# Substitutions in a minibinder against a Marinomonas YdhG-like protein

The target was a YdhG-like domain-containing protein from unclassified Marinomonas.

Target sequence: MQALTSSLMLQDYLEKLPIHVKDDFEEIVSLMSLIAPDATLSLKSGMPLFEIDHEGLFGLAARSGYLSLYIPDSELLSHFEERLQPAQMGSDCFHFENLDKMNLNVIAELLSRVKSDLVHKIQHKKIDLH

Starting binder: MSSRAFKALLRELRDAYRRGVRRERLEEVAEEILREYGPEMTPSQLELFGIALRDLLESVDRREAAQ

Co-folded model of the target and the binder:
């Protein structure tokens, strides 16, 4: 029930993406899927969220006129602040109006490090539970 | 190379992963792409291709370890 309901809600969210951010949203989701191909995508806390083993990896929210990319590891995110310009930084996210003005490779590097850190954390957790 | 063409090459890698190929086969697909199209890629495209390949291979390793 919950998985089916979440899938329907995600589909509805994607169908209603504002036109002015839709192409950029889809490009970022494609990049996220490429970097974390074994992650699942579902609607959580009102936005699409990628997860591995039920742990949040990163999320992407379509806003009025911009996108917000969420990274739970705020310390890691803070290390990218200068390289993510001109994005507006939050504590666990950054915001941008136009992907063409962002450095896509810097975003990819950030996403890759988030994925790598989470995978290692999950791996150590499994070992400890044996 | 054009953005559209480059994205198609990235999709080719992801599609190979989704077919469930072993690590060696994914490496072969990547090598074929780089041999044929690598000279046409910009340095930025080569960098992104490398990031994507590394992450896909890590995911293959996780998949194989779970079996």
């Amino acid at each position: 029930m919950q998985a089916l309901t979440s899938s329907l809600m995600l589909q509805d969210y994607l169908e209603k993406l504002p036109i002015h951010v839709k192409d950029d949203f889809e490009e970022i989701v494609s990049l996220m899927s490429l970097i974390a191909p074994d992650a699942t995508l579902s609607l959580k806390s009102g936005m699409p969220l990628f997860e591995i083993d039920h742990e949040g990896l990163f999320g992407l929210a379509a806003r009025s006129g911009y996108l917000s990319l969420y990274i739970p590891d705020s310390e890691l995110l803070s290390h990218f602040e200068e390289r993510l310009q001109p994005a507006q930084m939050g504590s666990d996210c950054f915001h941008f109006e136009n992907l063409d003005k962002m450095n896509l490779n810097v975003i990819a590097e950030l996403l890759s490090r988030v994925k790598s850190d989470l995978v290692h954390k999950i791996q150590h957790k499994k070992i400890d539970l044996h | 190379m054009s953005s559209r063409a480059f994205k198609a090459l990235l999709r080719e890698l992801r599609d190979a992963y989704r077919r469930g190929v072993r690590r060696e086969r994914l490496e072969e697909v990547a090598e074929e792409i780089l041999r044929e199209y690598g000279p046409e890629m910009t340095p930025s495209q080569l960098e992104l291709f490398g990031i994507a390949l590394r992450d896909l291979l890590e995911s293959v390793d996780r998949r194989e370890a779970a079996q």

All structures and outcomes here were computed, and none was measured experimentally.

## Around target Pro37 and Ser112

Round 1 made Tyr17Phe in binder helix 1, where the tyrosine rested against target Pro37. The prediction was that binding would be badly compromised, so the starting design remained the incumbent. Phenylalanine still met Pro37, which suggests that the hydroxyl mattered, though the contacts did not show why.

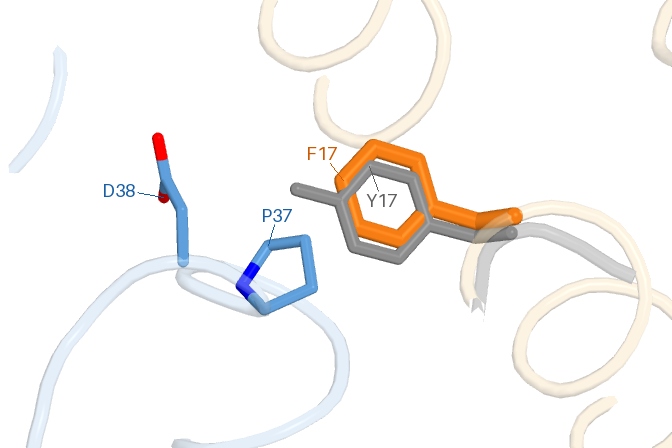
Tyr17Phe beside target Pro37 and Asp38, with the old side chain gray, the new one orange and target residues blue. Only one of the repeated predictions is pictured each time, with dashes for its possible hydrogen bonds; the text goes by what most predictions agree on, which may be fewer bonds.

Round 2 combined Leu10Met in helix 1 with Arg54Val in helix 3. The leucine had packed against target Leu34, and the arginine had hydrogen-bonded to target Ser112. Predicted affinity moved sharply downward. No reliable binding pose emerged, and neither substitution could be blamed individually.

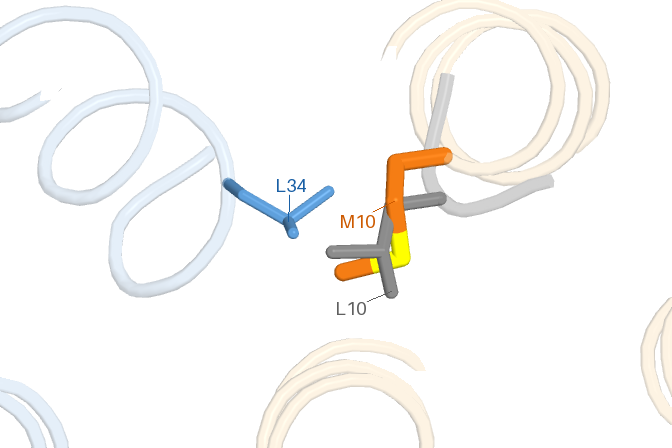
Leu10Met beside target Leu34.

Round 3 tried Arg62Phe in helix 3, replacing a side chain that formed a salt bridge with target Asp38 and touched target Val119. Modelled binding strength shrank greatly. The variant could not be placed with confidence, perhaps because a neutral ring cannot replace the charge pairing.

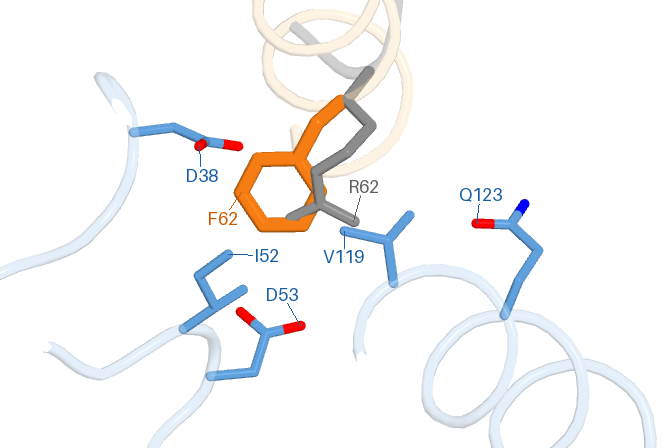
Arg62Phe laid onto the earlier pose, with target Asp38, Ile52, Asp53, Val119 and Gln123.

Round 4 introduced Leu56Tyr where helix 3 lay against target Pro37. Computed binding dropped steeply. The pose became uncertain, possibly because the longer, more rigid tyrosine fitted this spot poorly.

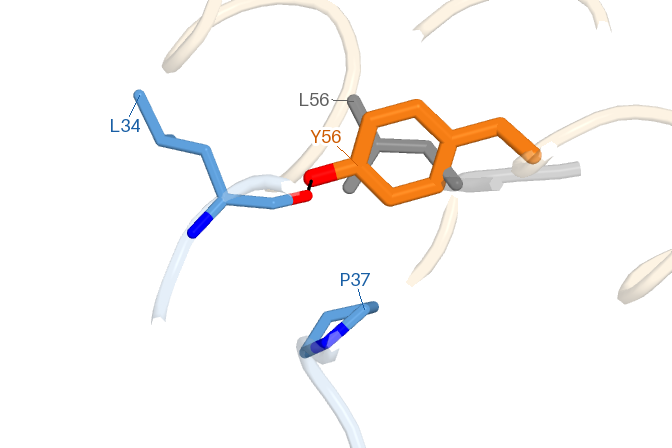
Leu56Tyr beside target Leu34 and Pro37.

Round 5 paired Arg54Ser with Asp55Phe. Both original residues hydrogen-bonded to target Ser112. Asp55 also packed against target Ile35 and Ser112, and held target Lys115 through a salt bridge and a backbone hydrogen bond. The predicted interaction suffered heavily, leaving no dependable pose. Crowding at position 55 was plausible, but was not tested separately.

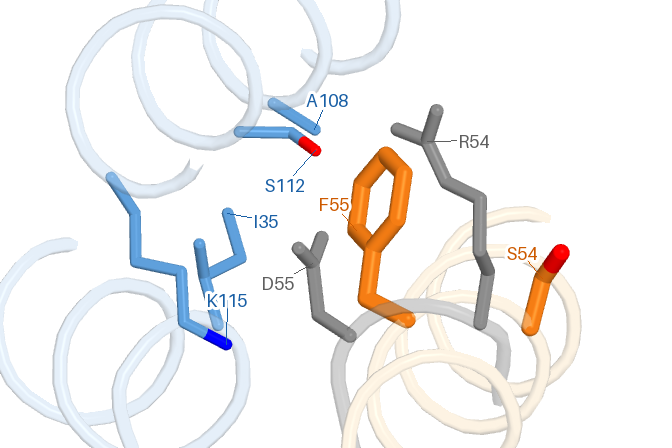
Asp55Phe and Arg54Ser with target Ile35, Ala108, Ser112 and Lys115.

## Helix 1 and the ends of helix 3

Round 6 made Arg14Lys and Tyr17Ile in helix 1. The arginine had only grazed target Ser30, Ser33 and Leu34, while the tyrosine met target Pro37. The variant was predicted to underperform the incumbent by a wide margin. Its placement was unresolved, although loss of the tyrosine as a cause would agree with round 1.

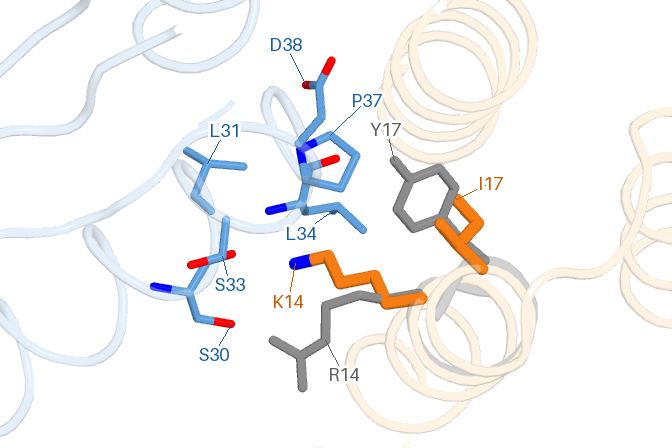
Arg14Lys and Tyr17Ile laid onto the earlier pose, with target Ser30, Ser33, Leu34 and Pro37.

Round 7 combined Arg14Ser, at that lightly engaged position, with Ser44Asp early in helix 3, where the serine hydrogen-bonded to target Asn105. Binding was predicted to be greatly improved, and this variant became the incumbent. Binder Ser14 brushed target Leu34, Asp44 kept only the backbone hydrogen bond to Asn105, and binder Glu58 now packed against target Lys115. Aspartate often stabilizes the start of a helix, which may have helped, but the gain belonged to the pair and the contacts did little to explain its size.

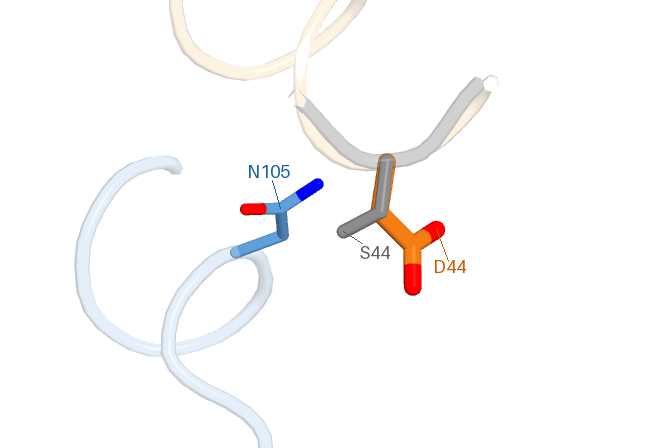
Ser44Asp beside target Asn105.

Round 8 added Ser3Pro and Arg62Phe to the new incumbent. Ser3, in helix 1, had no lasting target contact, while Arg62 bridged to target Asp38 and Asp53 and touched Val119. Computed affinity moved far downward. Pro3 stayed unengaged, and Phe62 lay against target Val119 and Gln123 without the salt bridges. Among other shifts, binder Tyr17 gained a hydrogen bond to target Asp38, and binder Arg54 lost its bond to target Ser112. Together with round 3, this suggested that the acidic patch preferred a positive partner.

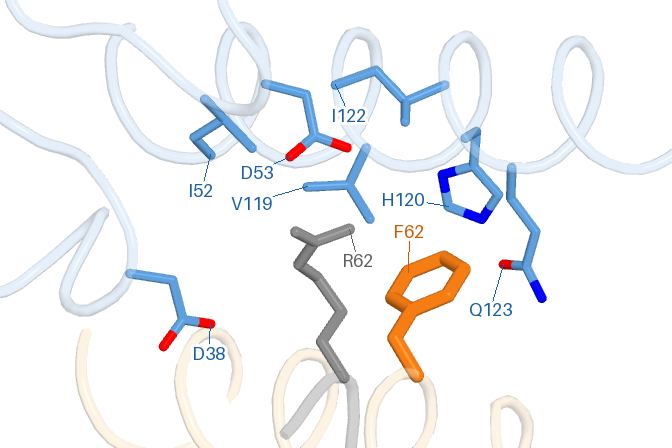
Arg62Phe with target Asp38, Asp53, Val119, Gln123 and their neighbours.

Round 9 repeated Tyr17Phe on this incumbent, where the tyrosine still sat against target Pro37. Predicted binding strength shrank, though less than in round 1. The ring contact survived again, so the hydroxyl may have suited the polar surroundings near target Asp38.

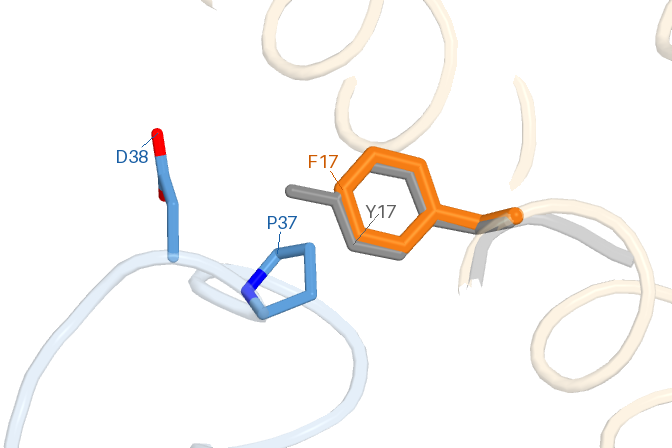
Tyr17Phe beside target Pro37 and Asp38.

## The face of helix 3

Round 10 tested Ala52Met, at a residue whose methyl group met target Leu34. Modelled binding dropped sharply, and no convincing pose was found. Methionine probably needed more room than this close approach allowed.

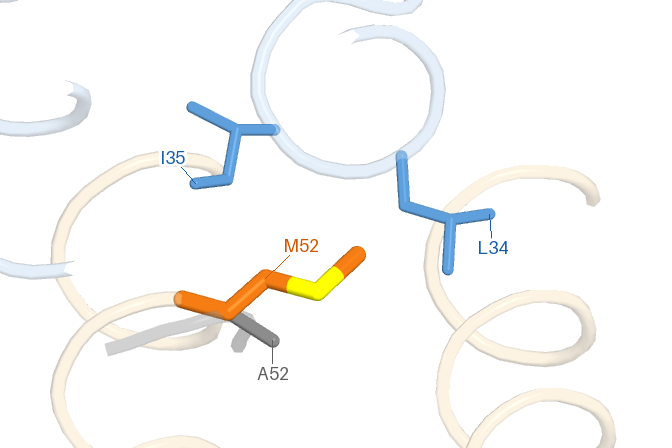
Ala52Met beside target Leu34 and Ile35.

Round 11 joined Tyr17Arg to Leu48Gln. The tyrosine had leaned on target Pro37, and the leucine had lightly brushed target Leu31, Leu104, Asn105 and Ala108. The computed interaction suffered severely. With no trustworthy pose, the cause stayed open, though both substitutions put strongly polar groups near nonpolar surface.

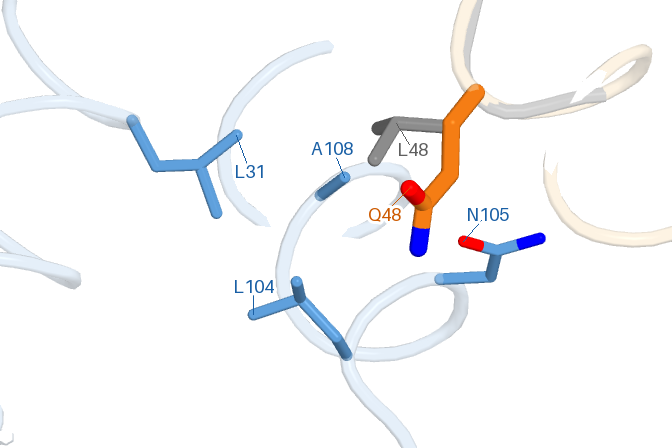
Leu48Gln laid onto the earlier pose, with target Leu31, Leu104, Asn105 and Ala108.

Round 12 made Glu47Gln. The glutamate touched and hydrogen-bonded to target Asn105, close to the like charge of target Glu109. The variant roughly matched the incumbent in predicted binding and was not kept. Glutamine preserved the Asn105 contacts without the charge, so the repulsion apparently cost little.

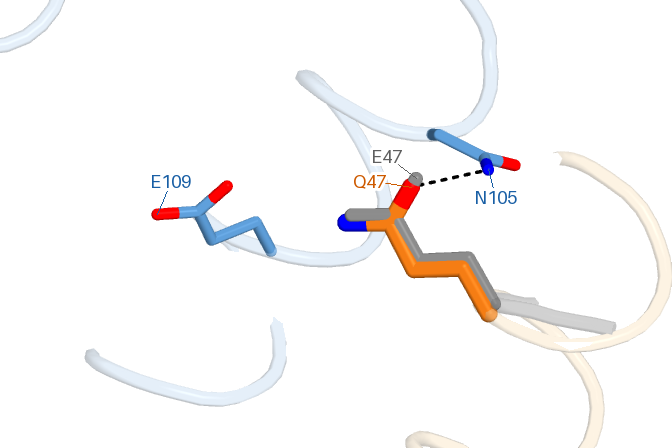
Glu47Gln beside target Asn105 and Glu109.

Round 13 introduced Asp55Trp and Leu56Trp, replacing the aspartate that engaged target Ile35, Ser112 and Lys115 and the leucine on target Pro37. Binding was expected to be heavily compromised. Trp55 reached additional target residues, including Met32, Ala36 and Leu111, and Trp56 met target Ile35 and Pro37. However, the pose shifted, and binder Ala52, Arg54 and Ser59 lost contacts. The large rings probably made room for themselves at the expense of the surrounding fit.

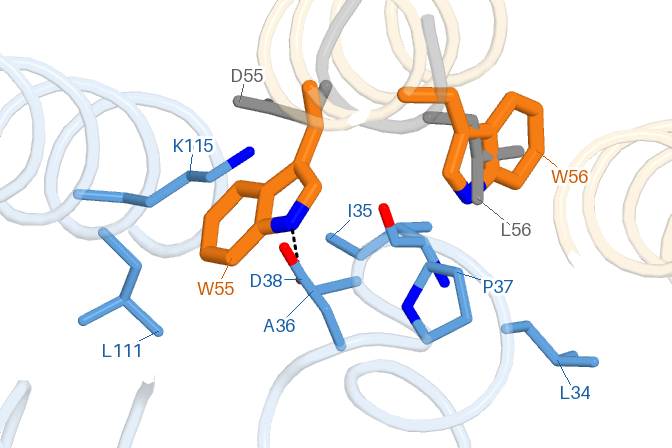
Asp55Trp and Leu56Trp with target Leu34 through Asp38, Leu111 and Lys115.

## Between the target's helices

Round 14 paired Tyr17Phe with Ser59Gly in helix 3. Both original residues touched target Pro37, and the serine hydrogen-bonded to target Asp38 and Lys115. Predicted affinity moved downward. Phe17 stayed on Pro37, but Gly59 hardly reached it and made no hydrogen bonds, while binder Ala52 and Asp55 lost some packing. Since Tyr17Phe alone had also lowered predicted binding, the cost of glycine was unclear.

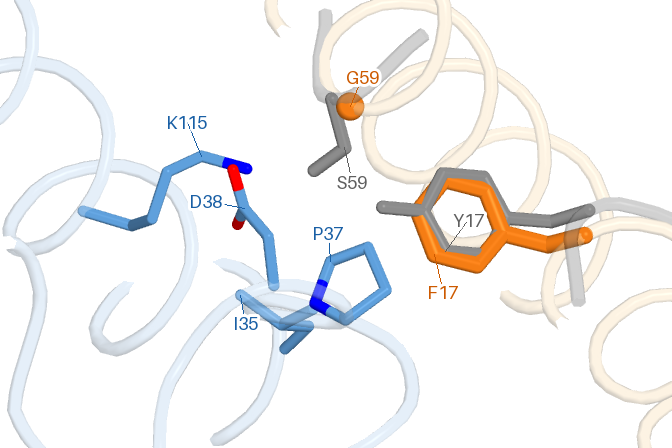
Ser59Gly and Tyr17Phe with target Ile35, Pro37, Asp38 and Lys115.

Round 15 made Leu10Phe and Leu56Phe, at leucines resting on target Leu34 and Pro37 respectively. Computed binding strength shrank. Phe10 spread across target Ser30, Leu31 and Leu34, Phe56 covered target Leu34 and Pro37, and some further packing appeared elsewhere. Meanwhile, binder Glu47 lost its packing against target Asn105, and binder Asp55 lost its salt bridge. The added bulk may have disturbed how helix 3 sat.

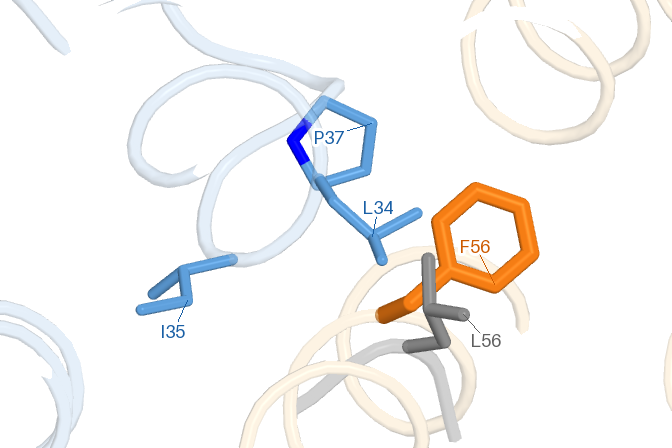
Leu56Phe beside target Leu34, Ile35 and Pro37.

Round 16 tried Leu48Asn, at the leucine that skimmed target Leu31, Leu104, Asn105 and Ala108. Predicted binding dropped steeply, with no well-defined pose. As round 11 had hinted, this leucine may have shielded a nonpolar patch or supported the binder's fold despite its light contact.

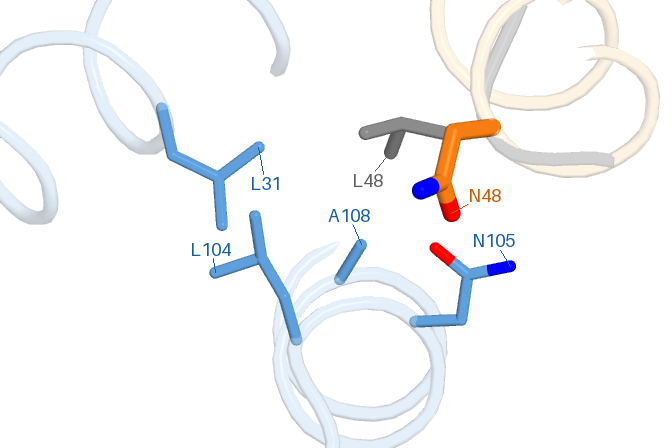
Leu48Asn laid onto the earlier pose, with target Leu31, Leu104, Asn105 and Ala108.

Round 17 made Asp55Ala, removing the carboxylate that sat by target Ile35, hydrogen-bonded to target Ser112 and paired with target Lys115. The modelled interaction benefited, and the variant became the incumbent. Alanine kept the Ile35 packing and the backbone hydrogen bond to Lys115. Binder Glu58 gained packing and a hydrogen bond with target Ser116, while binder Arg54 lost its bond to Ser112. Stripping water from a charge beside Ile35 may have cost more than the salt bridge returned, and alanine could avoid that cost without aromatic bulk.

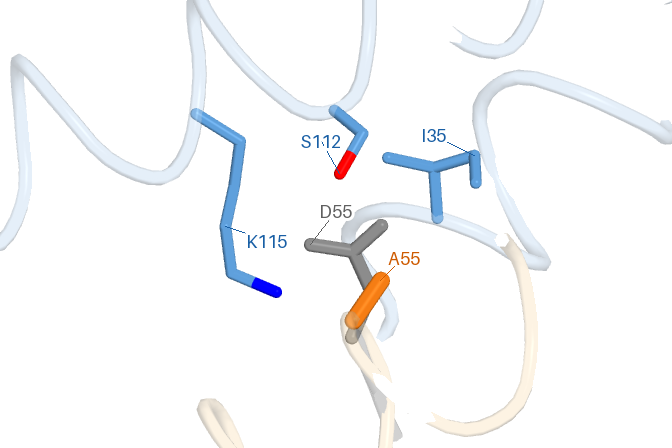
Asp55Ala beside target Ile35, Ser112 and Lys115.

## The whole interface

The best design carried Arg14Ser, Ser44Asp and Asp55Ala. It was predicted to bind far better than the start, with a confidently modelled interface.

Final binder: MSSRAFKALLRELSDAYRRGVRRERLEEVAEEILREYGPEMTPDQLELFGIALRALLESVDRREAAQ

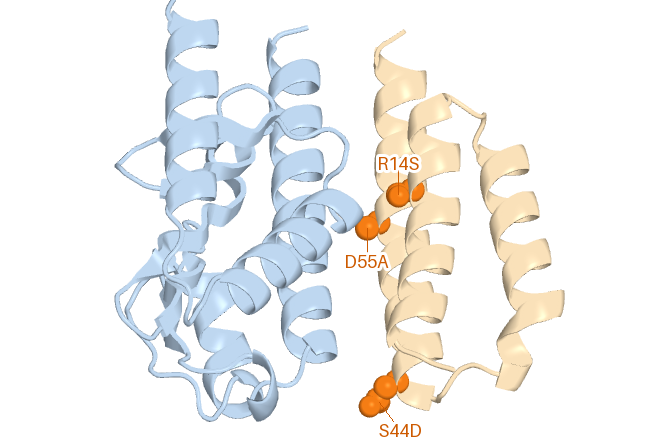
The final complex, with the target pale blue, the binder pale orange and side chains that differ from the start as orange spheres.

The predictions favored a compact nonpolar centre: binder Leu10 and Ala52 on target Leu34, Ala55 on target Ile35, and Leu56 and Tyr17 on target Pro37. Tyrosine was preferred to phenylalanine at 17, and leucine to polar amides at 48. Binder Ile51 packed against target Ala108 and Glu109 but was never varied.

At the edges, they favored binder Arg62 facing target Asp38 and Asp53, and Asp44 by target Asn105 in combination with Ser14. Position 47 accepted glutamate or glutamine. Binder Lys7 paired with target Glu27, and binder Glu58 and Ser59 supplied hydrogen bonds, though none of these was tested alone.

The predictions argued against losing the charge at 62 or adding bulk at 52 and 56, and probably at 10 and 55, where larger residues came only in paired substitutions. Extra contacts from large rings did not improve predicted binding, whereas trading the central salt bridge for a small nonpolar side chain did.